Designing a minibinder for a NIPSNAP domain-containing protein

The target is a NIPSNAP domain-containing protein from Alphaproteobacteria.

Target sequence: MIFEWRSYDLSVGKAPEYLSLFSREGVQHATRHLPMGGYWLAESGPLNRIHHLWIYDSLAERDACRAGLAQETGWVEGFMPRGFPLIERQENRLMRLERGSDALERVAAGRLRTHPALAADAPLFAPGFMSLTLGAAPEGALAVWRVEQGENPGEILALSPGTPPAPDGARAHQLLRALGVSPLS

Starting binder: SRRRRRRREEEEMQELYREMFRFFRENFPGGMLDYVDRMINASGRMSVEEQRERFDEFVEDFERRRRR

Computed backbone of the complex, before any changes:
């Protein structure tokens, strides 16, 4: 499996708008084609940043999924013209899993699920926090990846439940808030 | 007013992005999203006027190379 961690820097104050638009108007179009693993707001560190995870069997599947999404009218003509202008910069990391968990395994098994749009009155965010760690992994991480291509090749990226202390050698340690539509929350 | 000016600029930016998406979809259907990602990283912090100039230059260069 190949994991893609994507990070967007939004215009100042626009991350909640982008996330609401994605959850309530975009997610069903995106996930008809792309295998979503998770979607988060950074609550510490780079404060206008969001992160999202996609879970592919191969680079060939990634290419096919993205080509299919490019033909999805609700995405290309509906969501993208409203959401994408809010993005100032994007980064990606193509990663290999080094250590998983039952939670990650269940999300990966359901990766092809199409997600319905979040109801207008549902909370945008799931309760509680997760943590993103770069350069090292907390002992209780639910997933530890190695970046193979993209930003910071060779670096460890770890996702943890709650708010563990930063491990020795961490380059970054960010508090995350998952969207209600996020499989990993 | 500032509210009216801001709303007009947002509408202009959305229309520019629709033009850009149509162009990439028509000319690079297999890589459309990858070209969109590159354009955002090149110009996503620029004004709508600056982004339009960059896009128009890209289209002109693409058309020139295709004619050869």
């Amino acid at each position: 499996m190949i994991f893609e961690w994507r990070s967007y820097d939004l215009s100042v104050g626009k991350a909640p708008e982008y996330l609401s638009l994605f959850s309530r108007e975009g997610v069903q179009h995106a996930t008809r084609h792309l295998p979503m693993g998770g979607y988060w707001l950074a609550e510490s560190g780079p404060l206008n940043r969001i992160h999202h995870l996609w879970i592919y069997d191969s680079l060939a599947e990634r290419d096919a999924c993205r080509a299919g999404l490019a033909q999805e009218t609700g995405w290309v003509e509906g969501f993208m013209p409203r959401g994408f202008p809010l993005i100032e910069r994007q980064e990606n990391r193509l990663m290999r899993l080094e250590r998983g968990s039952d939670a990650l395994e269940r999300v990966a098994a359901g990766r092809l699920r199409t997600h319905p749009a979040l109801a207008a009155d549902a909370p945008l965010f799931a309760p509680g926090f997760m943590s993103l760690t770069l350069g090292a992994a907390p002992e209780g991480a639910l997933a530890v990846w190695r970046v193979e291509q993209g930003e910071n090749p060779g670096e460890i990226l770890a996702l943890s439940p709650g708010t563990p202390p930063a491990p020795d050698g961490a380059r970054a340690h960010q508090l995350l808030r998952a969207l209600g539509v996020s499989p990993l929350s | 007013s500032r509210r009216r000016r801001r709303r007009r600029e947002e509408e202009e930016m959305q229309e520019l992005y629709r033009e850009m998406f149509r162009f990439f979809r028509e000319n690079f259907p297999g890589g459309m999203l990858d070209y969109v990602d590159r354009m955002i990283n090149a110009s996503g912090r620029m004004s709508v006027e600056e982004q339009r100039e960059r896009f128009d230059e890209f289209v002109e260069d693409f058309e020139r190379r295709r004619r050869r």

All structures and binding effects here come from computation rather than measurement.

1. What do Q14I, V36A and I40V do to the starting design? Prediction: computed binding goes down sharply. Binder Ile14 adds contact with target Pro81, but Ala36 only grazes target Met80 and Phe84, which valine packed against. Val40 keeps isoleucine's partners, target Phe84 and Ile87. Shrinking both side chains may loosen the fit against this hydrophobic patch.

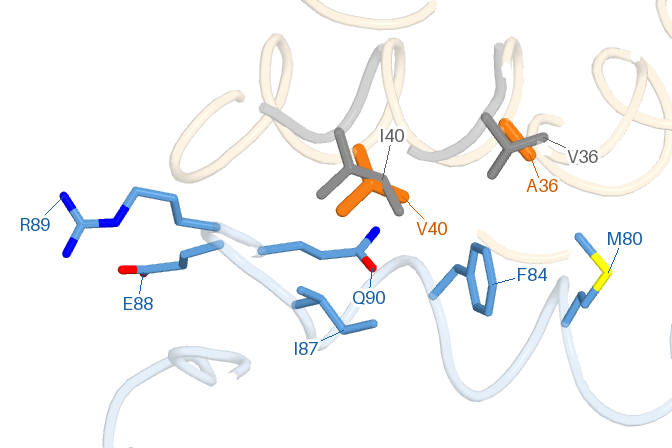
I40V and V36A near target Met80, Phe84 and Ile87, with old side chains gray, new ones orange and target residues blue. Only one of the repeated predictions is pictured each time, with dashes for its possible hydrogen bonds; the description keeps to bonds found in a majority of the models.

2. How does the starting design take Y17P, L33G and R45H? Prediction: binding is greatly reduced, and the complex cannot be modelled reliably. Originally, binder Tyr17 rests on target Phe84 and Pro85, Leu33 on target Arg66, Leu69 and Met80, and Arg45 pairs with target Glu88. Proline and glycine sacrifice bulk and tend to destabilize helices, while histidine is usually uncharged, so any could contribute.

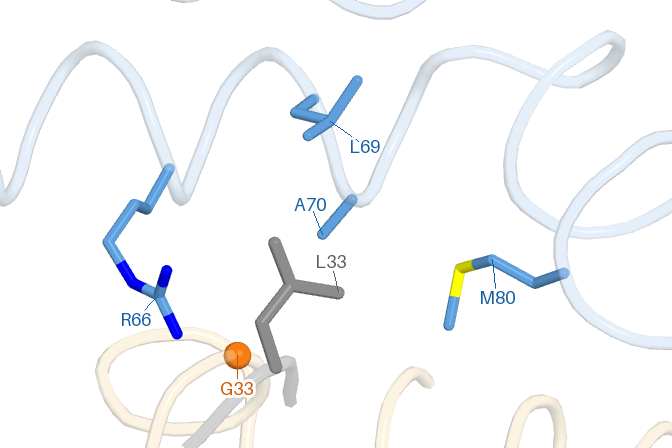
L33G, overlaid on the starting pose, near target Arg66, Leu69 and Met80.

3. What about R25Y, L33M and D37Y? Prediction: this mutant comes out far behind the starting design, with no dependable binding position. Methionine keeps position 33 hydrophobic, but tyrosine cannot reproduce the salt bridges from binder Arg25 to target Glu77, or from binder Asp37 to target Arg6 and Arg66. Losing those charges is a plausible cause.

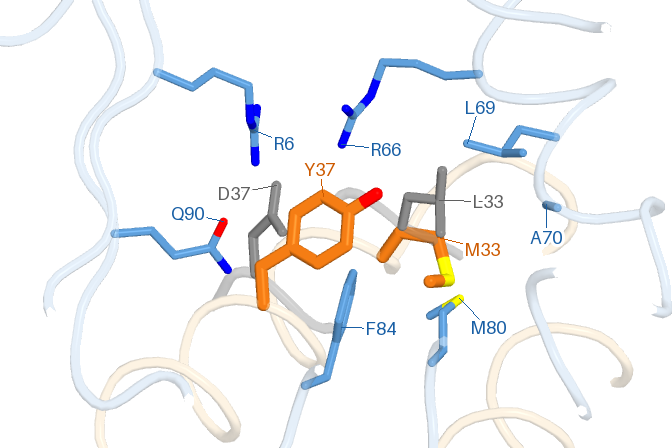
D37Y and L33M, overlaid on the starting pose, near target Arg6, Arg66, Met80 and Gln90.

4. Do M32F and R65S make a difference? Prediction: binding is essentially unchanged. Binder Phe32 touches target Ala70, Val76 and Met80 just as methionine did, suggesting room for either hydrophobic shape. Binder position 65 has no lasting target contact before or after. The starting design remains the current lead.

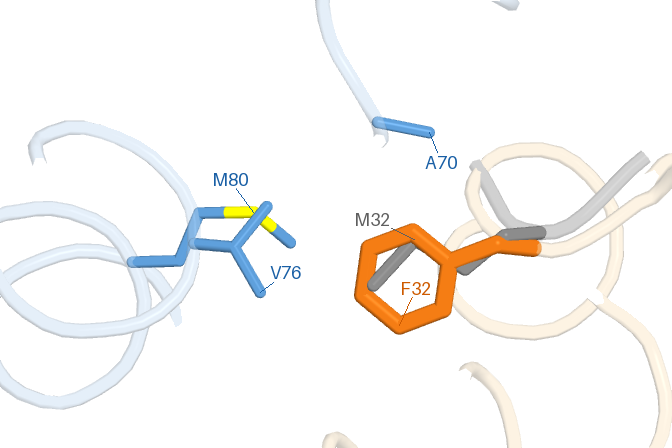
M32F beside target Ala70, Val76 and Met80.

5. Where do Y17L, L33F and N41Q leave the design? Prediction: it is a much poorer binder, and its placement is uncertain. The binder gives up the Tyr17 ring against target Phe84 and Pro85, gains a rigid ring where Leu33 met target Leu69 and Met80, and lengthens the Asn41 side chain that hydrogen-bonded to target Gln90's backbone. Any of these might spoil the fit.

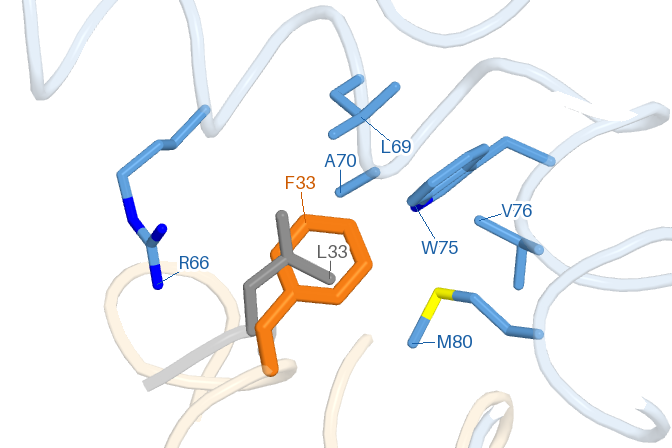
L33F among target Arg66, Leu69, Trp75 and Met80.

6. What happens with E10R, Q14I and L33M? Prediction: computed binding goes up. Binder Glu10 only brushed target Lys14, whereas Arg10 forms a salt bridge with target Glu17, hydrogen-bonds to the Arg82 backbone and lies against Leu86. Binder Ile14 covers target Pro81 as well as Arg82, and flexible Met33 reaches target Phe84 while keeping leucine's contacts. The credit cannot be divided, and all three substitutions enter the current lead.

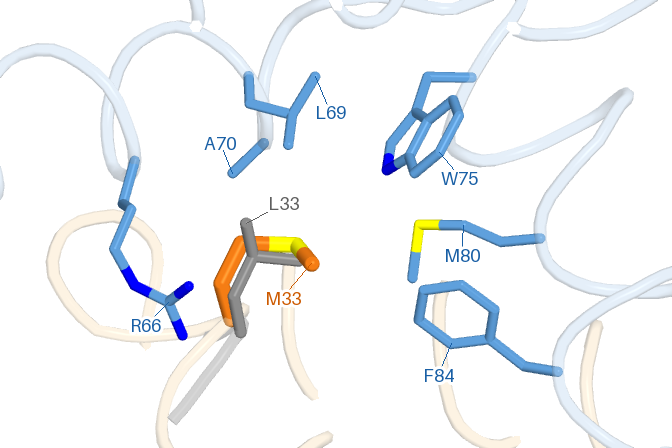
L33M near target Arg66, Leu69, Met80 and Phe84.

7. How do M13L, F24L and I40V affect the current lead? Prediction: they are expected to reduce affinity. Binder Leu13 still touches target Pro85, Val40 still meets target Phe84 and Ile87, and position 24 has no persistent target contact either way. However, binder Asp37 loses its hydrogen bond to target Gln90, perhaps reflecting a small shift of the second helix.

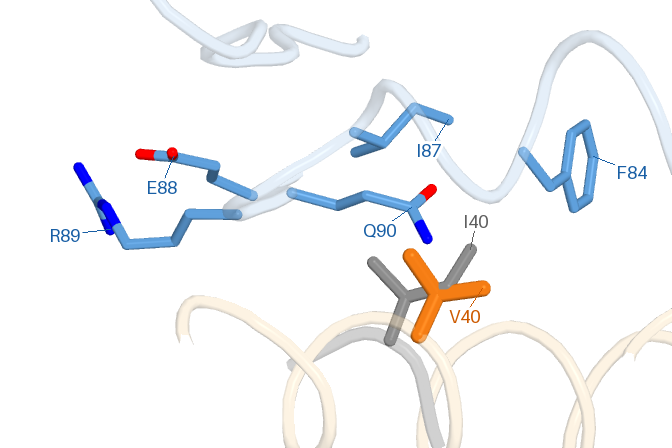
I40V near target Phe84, Ile87 and Gln90.

8. And M13L with I40V, leaving Phe24 alone? Prediction: binding is greatly reduced relative to the current lead, so F24L is not needed for a loss. Both positions keep their partners, and binder Val40 adds target Gln90. Yet binder Asp37 again loses its hydrogen bond to that residue, and Met33 slips off target Phe84. Shortening position 40 may unsettle its neighbors.

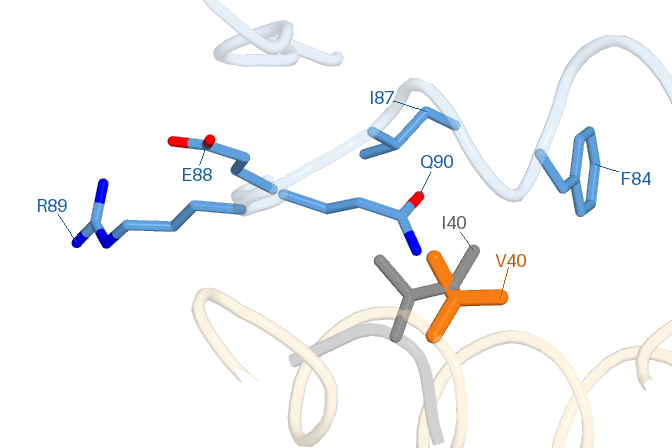
I40V with target Phe84 and Ile87 through Gln90.

9. What is the effect of R10V and D34Q? Prediction: the mutant falls far behind the current lead. Binder Val10, short and uncharged, loses arginine's contacts with target Glu17, Arg82 and Leu86. Neutral Gln34 only skims target Arg66, where aspartate made a salt bridge. Charge pairing probably matters, though the two effects cannot be separated.

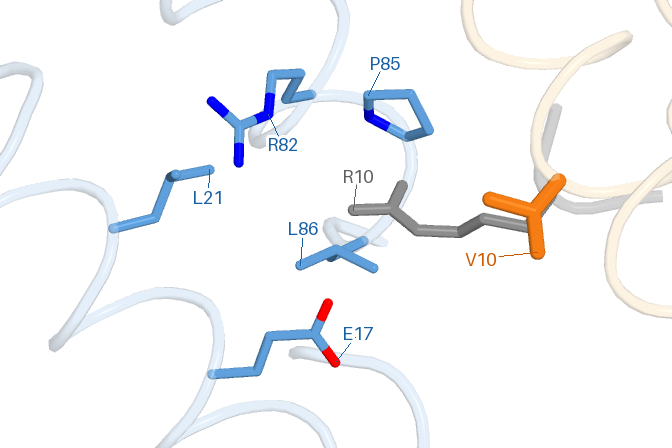
R10V near target Glu17, Arg82 and Leu86.

10. How do M33I and D34W fare? Prediction: computed binding drops steeply. Binder Ile33 touches only target Ala70, abandoning Arg66, Leu69, Met80 and Phe84. Branching close to the backbone may suit this site less than leucine's or methionine's shape. Binder Trp34 finds no stable partner to replace target Arg66, and binder Asp37 loses its salt bridge to target Arg6.

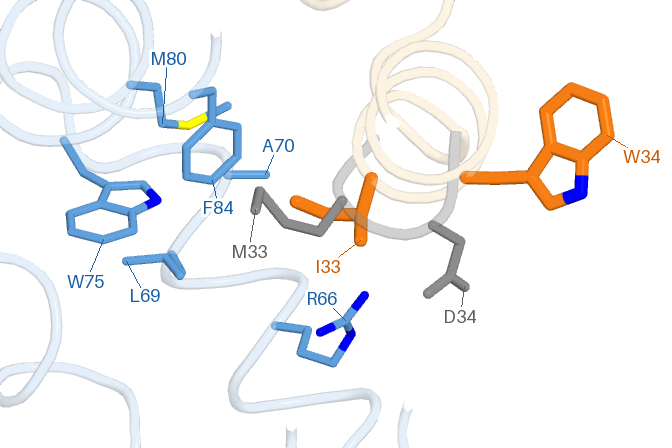
M33I and D34W near target Arg66, Leu69, Ala70 and Met80.

11. What follows from M32F, I40V and E57Q? Prediction: the mutant is a far poorer binder than the current lead. Binder Phe32 adds target Met80 to Ala70 and Val76, Val40 retains target Phe84 and Ile87, and position 57, in the third helix, stays out of steady contact. I40V recurs among the losses, but these contacts do not explain the drop.

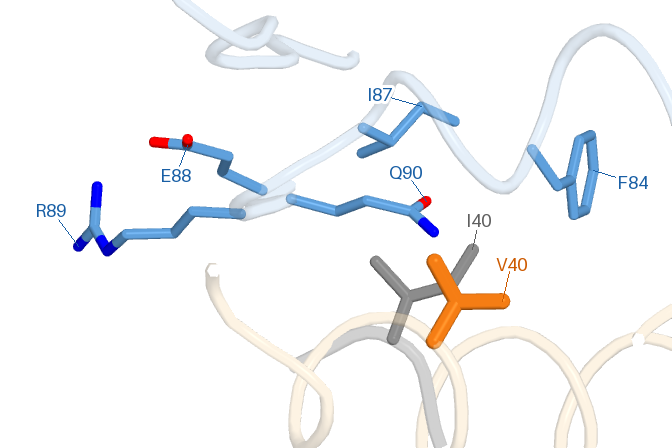
I40V beside target Phe84 and Ile87.

12. What do M13L and Q51R bring? Prediction: binding is improved. Binder Leu13 rests on target Pro85 as methionine did. From the third helix, the longer Arg51 hydrogen-bonds to that proline's backbone, where glutamine had no regular contact. Binder Arg45 also gains a salt bridge with target Asp9 and packing against Arg89. The contacts point toward Q51R, although it is not tested alone. Both substitutions join the current lead.

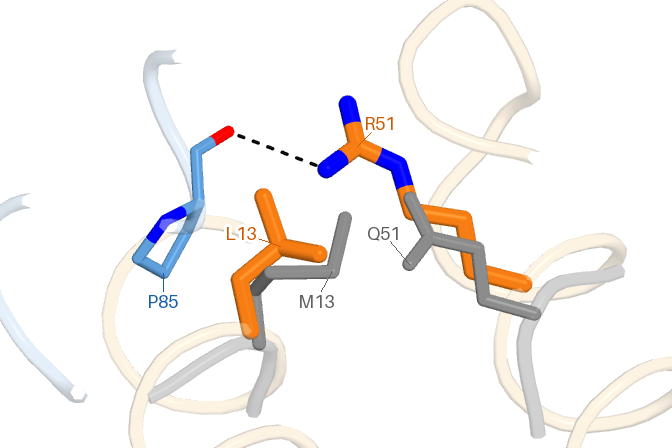
M13L and Q51R around target Pro85.

13. How does the current lead respond to R18F, F21L and D37Y? Prediction: computed binding goes down heavily, and no trustworthy arrangement emerges. In the lead, binder Arg18 lies against target Pro81, and Phe21 spans target Met80, Pro81 and Phe84, which leucine may cover less well. D37Y again removes the charge facing target Arg6 and Arg66, making it a suspect without isolating it.

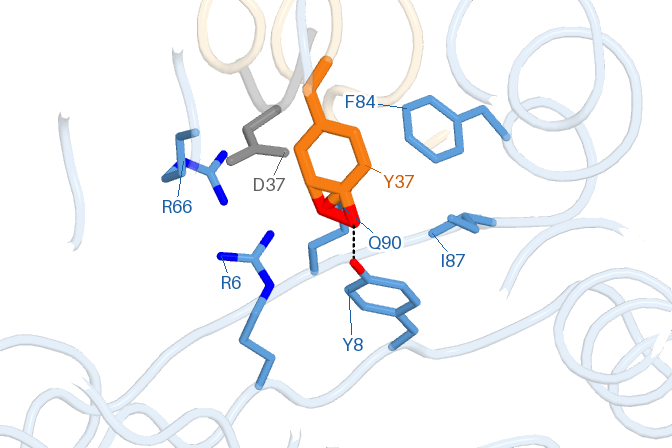
D37Y near target Arg6, Arg66 and Gln90.

14. What if R10E and R51Q restore those starting residues? Prediction: the pair is expected to reduce affinity greatly. Binder Glu10 gives up target Glu17, Arg82 and Leu86 for a glancing touch on Lys14. Gln51 loses the hydrogen bond to target Pro85, and binder Arg45 lets go of target Asp9 and Arg89. Since Leu13, Ile14 and Met33 remain, at least one of the replaced arginines appears important.

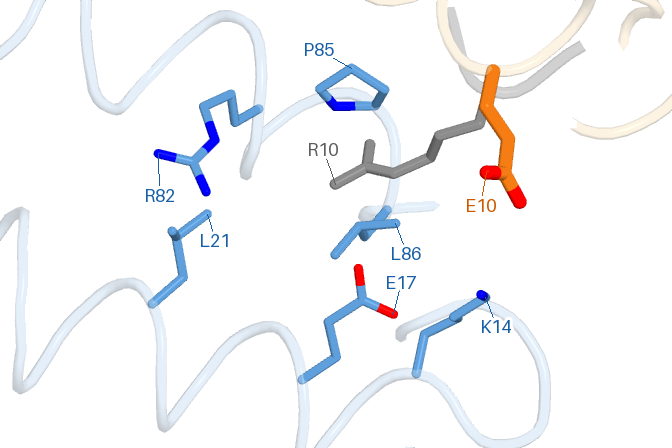
R10E near target Lys14, Glu17, Arg82 and Leu86.

15. What comes of R4E, S43I and R67G? Prediction: the mutant comes out ahead and becomes the current lead, carrying all three. None of these binder positions touches the target consistently, before or after, and binder Met33 even loses contact with target Phe84. The contacts leave the gain unexplained; an indirect effect through the binder's charge or fold is possible.

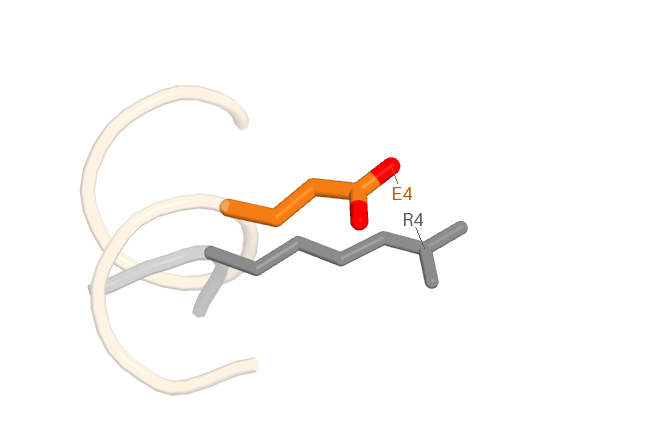
R4E, with no target residue close enough to draw.

16. What do M32F, V36A and I40V do together? Prediction: binding is about the same, and the current lead stays. Binder Ala36 leaves target Phe84 and only grazes Met80, while Phe32 picks up Met80 and Val40 keeps target Phe84 and Ile87. The larger ring might offset the lost bulk, though it did not rescue I40V in mutant 11. The cost of smaller side chains here seems to depend on context.

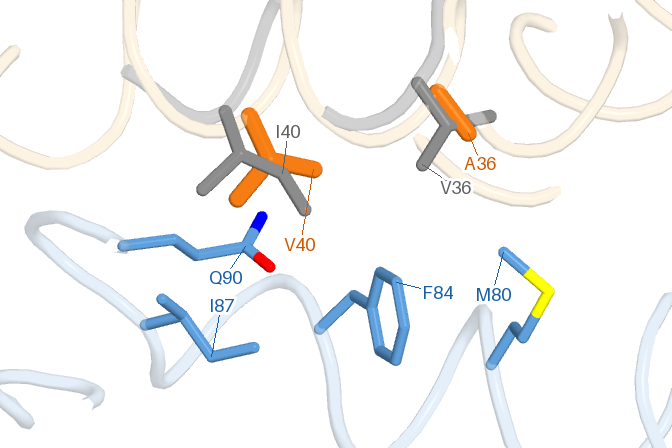
I40V and V36A near target Met80, Phe84 and Ile87.

The best design overall is mutant 15, a much better predicted binder than the start, with a confidently modelled interface. It carries R4E, E10R, M13L, Q14I, L33M, S43I, Q51R and R67G.

Final binder: SRRERRRREREELIELYREMFRFFRENFPGGMMDYVDRMINAIGRMSVEERRERFDEFVEDFERRRGR

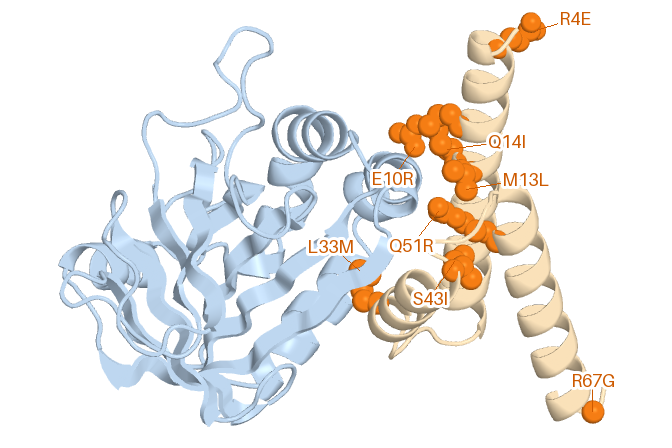
The final complex, with the target pale blue, the binder pale orange and side chains that differ from the start as orange spheres.

The predictions favor hydrophobic coverage of target Met80, Pro81, Phe84, Pro85 and Ile87. The binder supplies it with rings at 17 and 21 and aliphatic side chains at 13, 14, 36 and 40. Binder position 32 accepts methionine or phenylalanine against target Ala70 and Val76, while leucine or methionine suits position 33 against target Leu69 and Met80.

Around that patch, the predictions favor matched charges and hydrogen bonds. Binder Asp34 and Asp37 face target Arg66, with Asp37 also reaching Arg6 and Gln90. Binder arginines at 10, 25 and 45 meet target Glu17, Glu77 and the Asp9/Glu88 pair, respectively. Binder Asn41 and Arg51 engage the target backbone at Gln90 and Pro85.

The changes to avoid, all tested only in combination, are removing those charges, replacing the rings at 17 or 21, and putting glycine, isoleucine or phenylalanine at 33. Shrinking positions 36 and 40 is sometimes tolerated, but never accompanies a predicted gain.